Target, the mRNA-degrading endonuclease RelE of the RelBE toxin-antitoxin system from Haloferula (possibly one domain of it): MIFHETDVFTARIVELIDDESYSALQAVLVADPEAGDLIPRSKGLRKIRWMGSGRGKRGGIRVIYYLVHHEEIFMIYAYPKNREADLNQRHLQILRDLVEQHLNQ
Binder, the starting nanobody: EVQLVESGGGVVQPGGSLRLSCVASRISLSLYSMAWYRQTPGNQRDWLATITKSGGTLYADSVKGRFTVSRDNAKNTVYLQMNSLRPEDTALYYCRDYSGSYWGQGTLVTVSS

Folding the sequences together gives this model.
């Protein structure tokens, strides 16, 4: 399993969870790449729930990723649970644009 | 060969403003998501802002509300408007296609009193 990160994901994840928690999240996705729910009308983006740590407070976080042929995962975006309402069709288009550029490499 | 050329850097006082430009050759920027980064000596490059090919924008928390990324596809140019500059914004600033591997020489911004 190969993990790729968008620059925005890398910036967000260090603020939300510590390295041990992030390694555990990656291990869950290695064991079950489809653990996250498909987001309707997103062309394959998945959302997985996780627990915040470090500066992420005690609340949950959400991680958006894209799975390619069970071989590669693109870690696209991360946000705290209380920002769920900000994830709308405009944001999904932003995330799809990032995925498309990575896939065209 | 694709080239990205950053410009607009300089010396400003704290609280000042600068607008950086990133001009591309041999590609149409309208087809790419573009991003701005900065680097201080001895440190990693930090992502600052992204503007997608569809015009959506994302910002690092450290610059949100102070920096604005924009594009002018007719001029094949991406801009970074930097307001309320602080001494910690002193760095070499780079643009790049969001997922690419090419880095230009950058443009230096110095914020000092």
């Amino acid at each position: 399993m190969i993990f790729h990160e968008t620059d925005v994901f890398t910036a967000r994840i260090v603020e939300l969870i510590d390295d041990e928690s992030y390694s555990a999240l990656q291990a869950v996705l290695v064991a079950d790449p489809e653990a996250g729910d498909l987001i309707p009308r997103s062309k394959g983006l998945r959302k997985i729930r996780w627990m915040g740590s470090g500066r992420g407070k005690r609340g949950g976080i959400r991680v958006i990723y894209y799975l390619v042929h069970h071989e590669e995962i693109f870690m696209i975006y991360a946000y705290p649970k209380n920002r769920e309402a900000d994830l709308n069709q405009r944001h999904l288009q932003i995330l799809r644009d990032l995925v498309e550029q990575h896939l065209n490499q | 060969e694709v080239q990205l050329v950053e410009s607009g850097g300089g010396v400003v006082q704290p609280g000042g403003s600068l607008r950086l430009s990133c001009v591309a050759s041999r590609i149409s920027l309208s087809l790419y998501s573009m991003a701005w980064y900065r680097q201080t000596p001895g440190n990693q490059r930090d992502w600052l802002a992204t503007i997608t090919k569809s015009g959506g924008t994302l910002y690092a928390d450290s610059v949100k509300g102070r920096f604005t990324v924009s594009r002018d596809n007719a001029k094949n140019t991406v801009y970074l408007q930097m307001n309320s500059l602080r001494p910690e914004d002193t760095a070499l600033y780079y643009c790049r296609d969001y997922s690419g591997s090419y880095w230009g020489q950058g443009t230096l911004v110095t914020v000092s009193s």

Numbering is sequential along each chain. RelE is a toxin that cleaves messenger RNA. The site considered here joins two parts of the target: a stretch from E5 to R12, and a helix from I94 to H102, with R83 nearby. It mixes acidic residues (E5, D7, D97, E100), basic ones (R12, R83) and a greasy component (V8, A11, I94, L95, L98). Q101 and H102 add polar groups. No experimental measurements enter this account; the structures and the effects on binding are all computational predictions. The starting nanobody has no confidently modelled position on the target, so its contacts cannot be described. Each step below alters the parent, the best design up to that point.

### Step 1: S33→G and Y59→L

The pair replaces S33 in CDR1 with glycine and Y59 in CDR2 with leucine. What these swaps do to binding, by prediction, is weaken it. Neither the parent nor the variant has a reliable modelled interface, so the contacts offer no explanation, and the two swaps cannot be separated. The parent is retained.

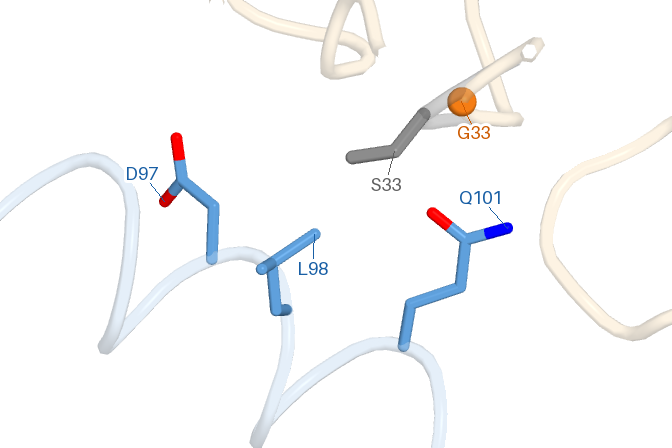
S33→G in CDR1, with the old side chain in gray, the new residue in orange and target residues D97, L98 and Q101 in blue. Throughout, dashed lines are the polar contacts of just the one model drawn; some don't hold up in repeat predictions, and the text doesn't count them.

### Step 2: Y98→S

This swap puts a small serine in place of a tyrosine in CDR3. Following it, binding to the target is predicted to be enhanced. The parent's Y98 has no dependable contacts to compare, but S98 now sits lightly against the target's D7, L98, Q101 and H102. A small polar side chain probably fits this largely polar group more easily than a bulky aromatic one. The variant becomes the parent.

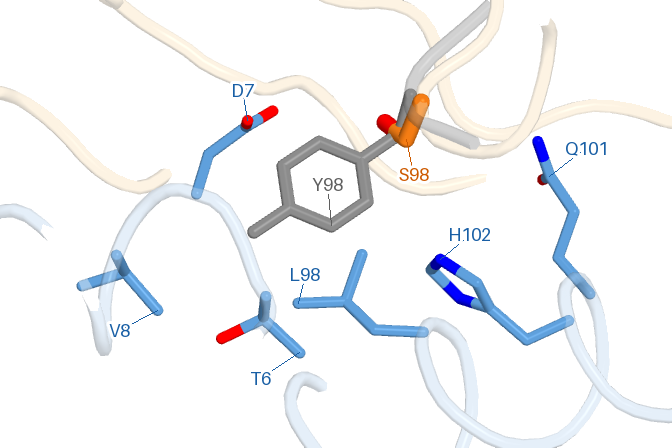
Y98→S in CDR3, near target residues T6, D7, V8, L98, Q101 and H102.

### Step 3: K53→Q

Here a CDR2 lysine gives way to glutamine. The variant, scored against the target, shows a large predicted loss in affinity. In the parent, K53 lies against the target's D97 and forms a salt bridge with E100. Glutamine is polar but uncharged, so it cannot keep that salt bridge, which may explain the loss; Q53 has no reliable modelled contacts. The parent stands.

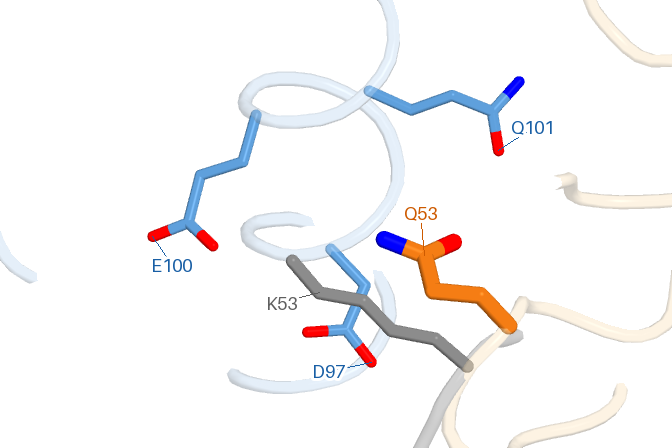
K53→Q in CDR2, near target residues D97, E100 and Q101.

### Step 4: T52→Y

The swap enlarges a CDR2 threonine to tyrosine. It seems to hurt binding badly, according to the prediction. The parent's T52 touches the target's I94 and D97 and hydrogen-bonds to D97. No confident interface remains with Y52. Tyrosine also carries a hydroxyl, so its much greater bulk is the likelier difficulty. The parent is kept.

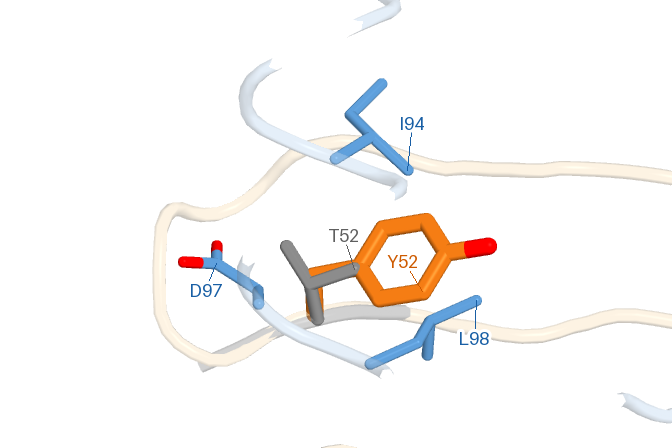
T52→Y in CDR2, with the variant laid onto the parent's pose, near target residues I94, D97 and L98.

### Step 5: T50→V

Threonine becomes valine, a side chain of similar size without the hydroxyl. What T50→V does to predicted binding is weaken it, plainly but not drastically. Residue 50 grazes the target's L98 both before and after. Elsewhere, the binder's S98 gains a hydrogen bond to Q101, while its Y32 loses contact with that same residue. These mixed changes do not clearly account for the result. The parent carries on.

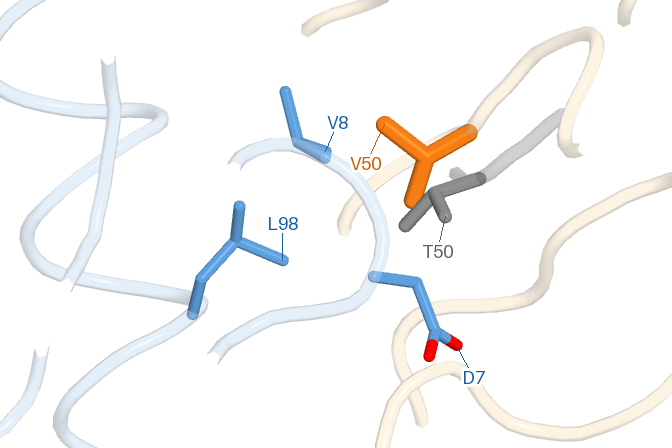
T50→V, near target residues D7, V8 and L98.

### Step 6: S33→E

A small CDR1 serine is replaced by a longer, negatively charged glutamate. Following S33→E, predicted binding is greatly reduced. S33 hydrogen-bonds to the target's Q101 through both its backbone and its side chain, and neither bond can be confirmed for E33, which lacks a reliable pose. The larger side chain may not fit where serine does. The parent is unchanged.

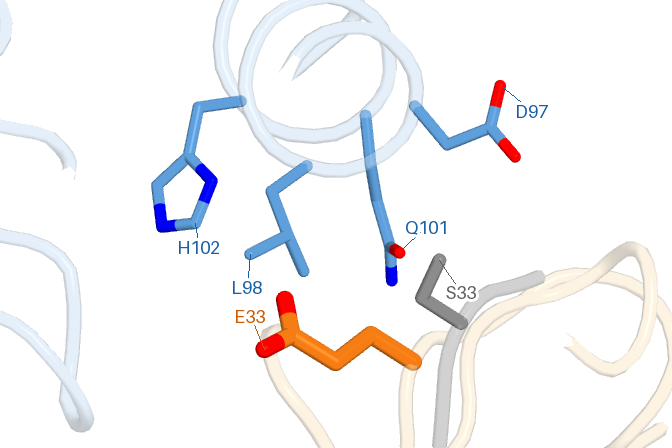
S33→E in CDR1, near target residues D97, L98, Q101 and H102.

### Step 7: S98→D

This swap gives CDR3 position 98 a negative charge. The variant, scored against the target, shows a predicted gain in affinity. Where S98 made only light contact, D98 lies against T6 and D7, hydrogen-bonds to the backbone of D7 and also to H102. Its charge sits close to that of D7, an unfavorable feature that the new hydrogen bonds may outweigh.

Other contacts shift too. The binder's T52 now touches L98, its D61 pairs with R83 and moves away from the like-charged E15, and its S99 hydrogen-bonds to the backbone of E5. In exchange, K53 loses its contact with D97 and its salt bridge with E100. The variant becomes the parent.

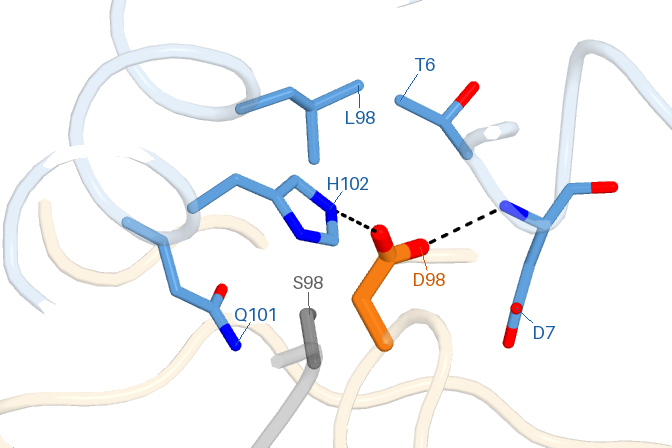
S98→D in CDR3, near target residues T6, D7, L98, Q101 and H102.

### Step 8: S33→L

Serine 33 is exchanged for leucine, which is larger and nonpolar. The swap seems to hurt binding severely, as modelled. The parent's S33 holds the target's Q101 with backbone and side-chain hydrogen bonds; L33 has no dependable contacts. Leucine's side chain cannot hydrogen-bond to Q101, a probable part of the cost. The parent stays in place.

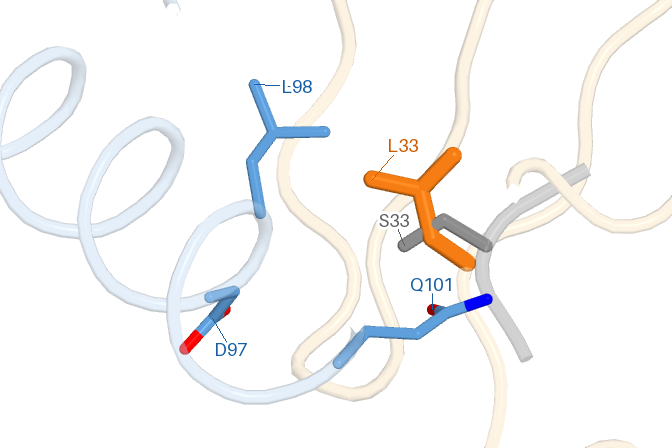
S33→L in CDR1, near target residues D97, L98 and Q101.

### Step 9: S33→N and D98→H

Two loops change together: CDR1 serine to asparagine and CDR3 aspartate to histidine. What the pair does to predicted binding is weaken it greatly. At stake are S33's hydrogen bonds to the target's Q101, and D98's hydrogen bonds to H102 and the backbone of D7. Neither replacement has a confident position. Histidine lacks aspartate's negative charge, which may matter, but the pair does not show which swap does the harm. The parent is kept.

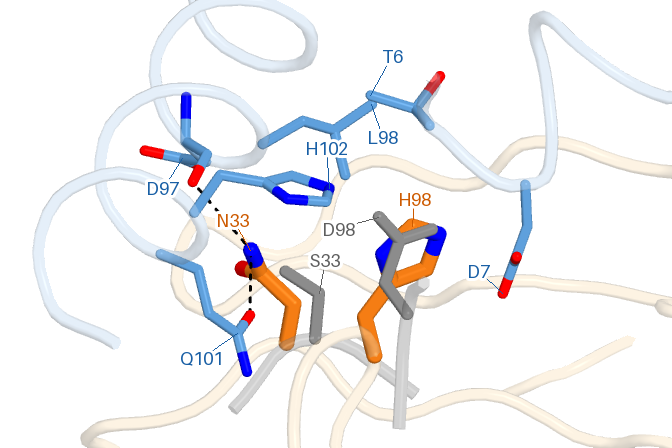
D98→H and S33→N, near target residues T6, D7, D97, L98, Q101 and H102.

### Step 10: S99→Y

A small CDR3 serine becomes a large aromatic tyrosine. Following S99→Y, predicted binding is much reduced. S99 hydrogen-bonds to H102 and to the backbone of E5, and its own backbone bonds to D7. Y99 instead lies against E5, T6 and H102, with none of those bonds, and the neighboring D98 loses its hydrogen bonds to H102 and D7. The added bulk probably disturbs this polar network. The parent remains.

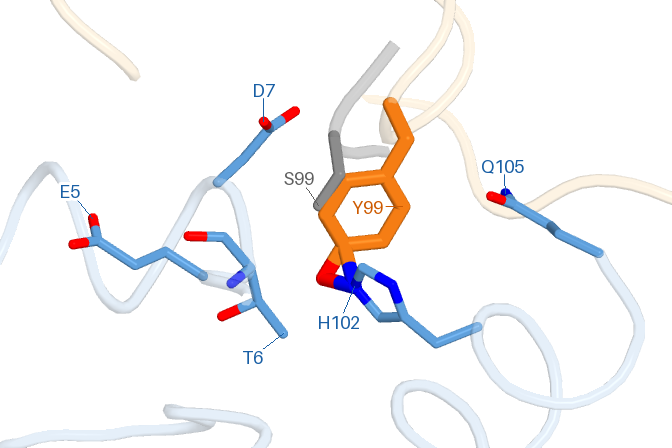
S99→Y in CDR3, near target residues E5, T6, D7, H102 and Q105.

### Step 11: L58→V and D98→Q

The pair shortens a CDR2 leucine to valine and makes the CDR3 aspartate a neutral glutamine. The variant, scored against the target, shows a large predicted loss in affinity. L58 covers the target's V8 and I94, while D98 bonds to H102 and the backbone of D7. Neither new residue has reliable contacts. Less greasy surface at 58 and the missing charge at 98 are both plausible causes, and the result cannot divide them. The parent is retained.

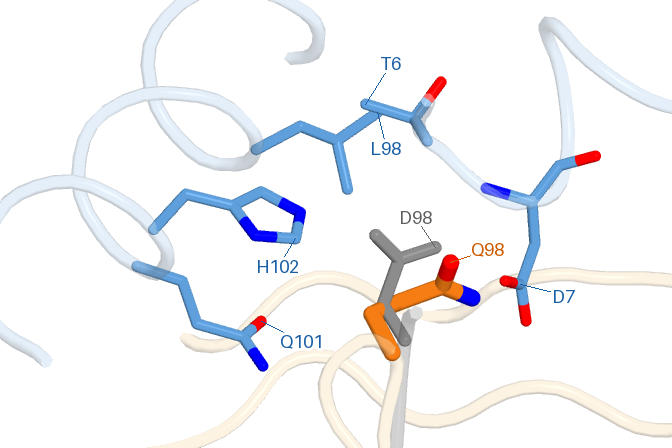
D98→Q in CDR3, with the variant laid onto the parent's pose, near target residues T6, D7, L98, Q101 and H102.

### Step 12: G56→V

Glycine, which has no side chain beyond a hydrogen, is replaced by valine in CDR2. This seems to hurt binding strongly, by prediction. G56 only brushes the target's I94, and V56 has no confident contacts. Valine suits a greasy neighbor in polarity, so crowding is the more likely problem. The parent holds.

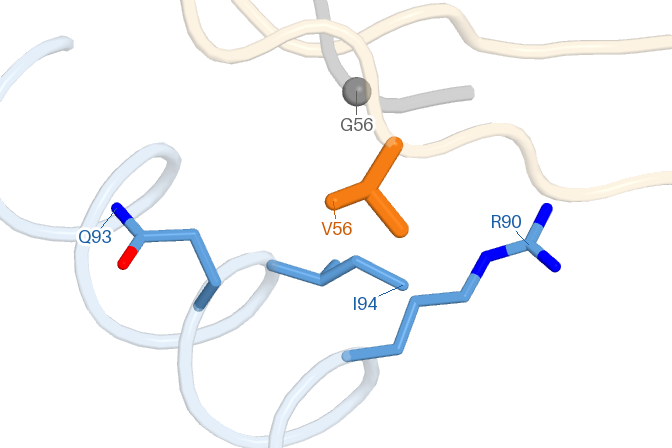
G56→V in CDR2, near target residues R90, Q93 and I94.

### Step 13: S54→R and Y59→W

Two CDR2 residues change: a serine becomes a positively charged arginine, and a tyrosine becomes tryptophan. What the pair does to predicted binding is strengthen it. S54 has a hydrogen bond to the target's D97; R54 lies against D97 and forms salt bridges with both D97 and E100. Residue 59 keeps its backbone hydrogen bond to R12, while T52 gives up its hydrogen bond to D97. The new positive charge beside two acids is a likely contributor, though the swap at 59 is not tested apart from it. The variant becomes the parent.

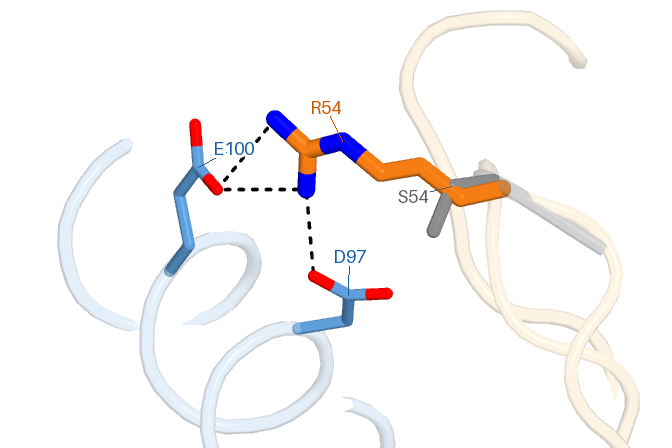
S54→R in CDR2, near target residues D97 and E100.

### Step 14: R96→Y

In CDR3, arginine is exchanged for an uncharged aromatic residue. Following R96→Y, predicted binding is greatly reduced. R96 forms a salt bridge with the target's D7, which tyrosine cannot replace, and no confident interface remains. Loss of the positive charge is the probable reason. The parent is unchanged.

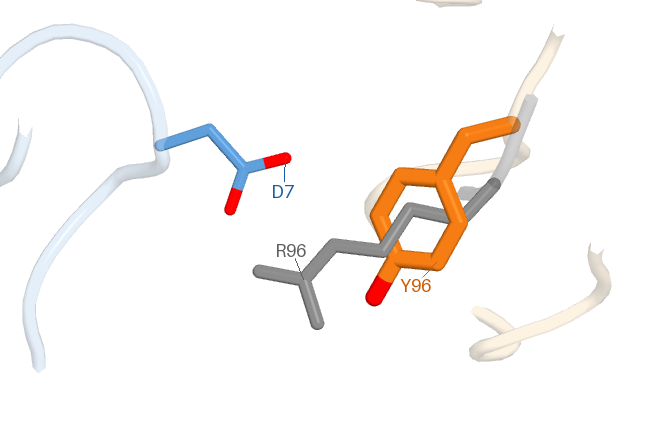
R96→Y in CDR3, near target residue D7.

### Step 15: R96→N

The same arginine is now replaced by asparagine, which is smaller and polar but neutral. The variant, scored against the target, shows a large predicted loss in affinity. Again the salt bridge with the target's D7 has no counterpart, and N96 has no reliable contacts. Polarity without positive charge appears insufficient here. The parent stays.

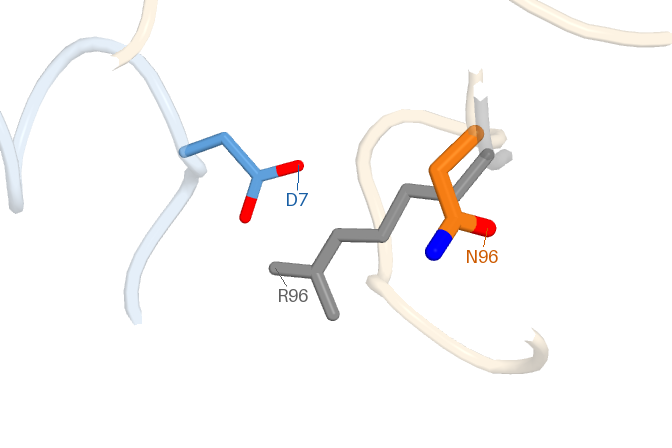
R96→N in CDR3, near target residue D7.

### Step 16: S33→I and D98→Y

CDR1 serine becomes isoleucine while CDR3 aspartate becomes tyrosine. Together they seem to hurt binding severely, by prediction. S33's hydrogen bonds to the target's Q101 and D98's bonds to H102 and the backbone of D7 are no longer confidently modelled. Isoleucine cannot replace the serine's side-chain bond, and tyrosine lacks the aspartate's charge, but the separate costs are unknown. The parent is kept.

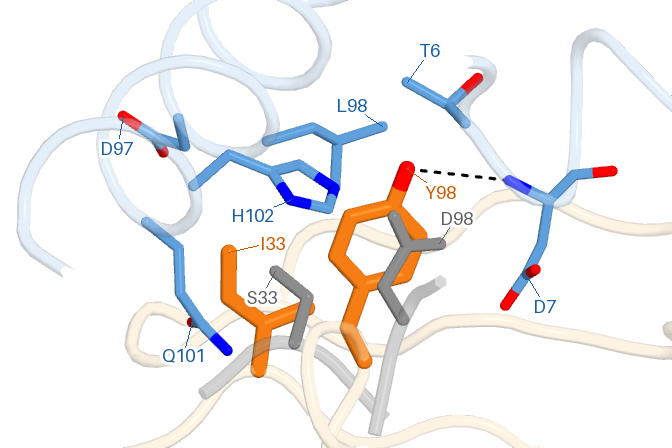
D98→Y and S33→I, near target residues T6, D7, D97, L98, Q101 and H102.

### Step 17: T52→E

The swap introduces a negative charge in CDR2. What T52→E does to predicted binding is weaken it greatly. T52 touches the target's D97 and L98, whereas E52 has no dependable contacts. Repulsion between glutamate and the acidic D97 is a reasonable explanation. The parent stands.

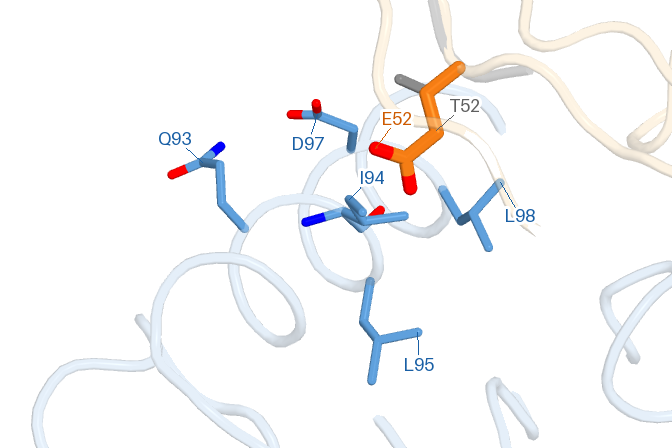
T52→E in CDR2, with the variant laid onto the parent's pose, near target residues Q93, I94, L95, D97 and L98.

### Step 18: K53→Q

Lysine to glutamine is tried again, now beside R54. Following K53→Q, binding is predicted to be enhanced. K53 has a salt bridge with the target's E100; Q53 gives that up, lies against D97 and hydrogen-bonds to its backbone. R54 already pairs with E100, which may make the lysine's charge dispensable. The variant becomes the parent.

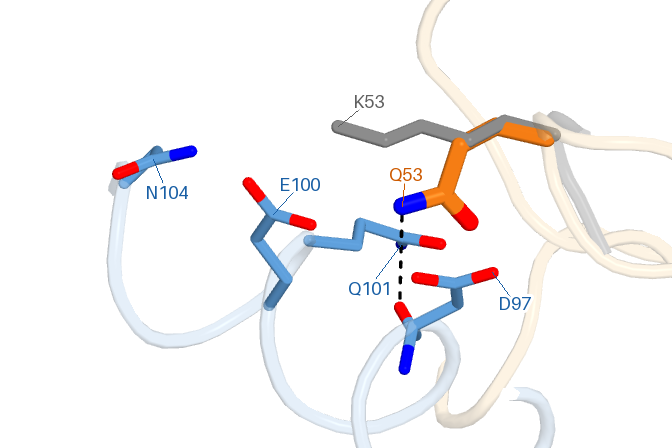
K53→Q in CDR2, near target residues D97, E100, Q101 and N104.

### The resulting design

The design from step 18 is the overall best, predicted to bind far better than the starting nanobody and, unlike it, with a confidently modelled interface. It differs from the start by K53→Q, S54→R, Y59→W and Y98→D.

Final binder: EVQLVESGGGVVQPGGSLRLSCVASRISLSLYSMAWYRQTPGNQRDWLATITQRGGTLWADSVKGRFTVSRDNAKNTVYLQMNSLRPEDTALYYCRDDSGSYWGQGTLVTVSS

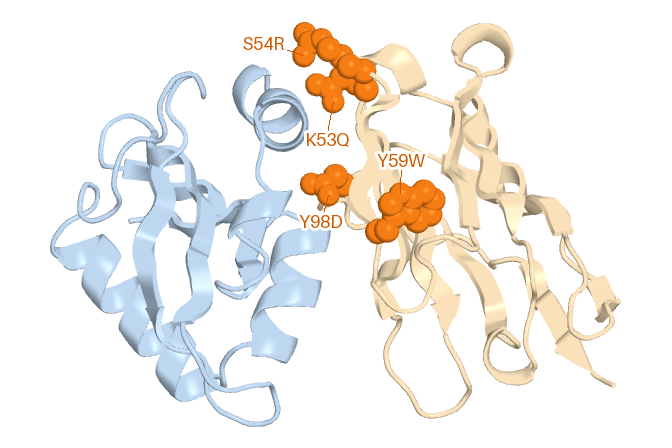
The whole complex, with the target in pale blue, the binder in pale orange and the side chains that differ from the start as orange spheres.

### What this target wants from a binder

The predictions favor positive charge against the target's acids. R96 answers D7, and neither neutral replacement is tolerated. R54 answers D97 and E100, although its gain arrives together with Y59→W. Position 53 depends on its surroundings: lysine is preferred before R54 is present, glutamine afterwards.

Near D7 and H102, binder position 98 favors a small polar residue over tyrosine, and aspartate over serine. Histidine, glutamine and tyrosine all accompany large losses there, but always alongside another swap. S99 is best left small, as tyrosine breaks up the hydrogen bonds around it.

Serine suits position 33, facing Q101: glutamate and leucine each fail alone, while the glycine, asparagine and isoleucine results are blurred by partner swaps. T52 is best kept, avoiding both tyrosine's bulk and glutamate's negative charge near D97. G56 should stay without a side chain, and T50 is modestly preferred to valine.

The greasy part of the site is covered by W47, against V8 and A11, and by L58, against V8 and I94. W47 is never varied, and L58 only in a pair, so their importance is inferred from contacts. The same caution applies to Y37, which meets D7, and to D61, which pairs with R12 and R83.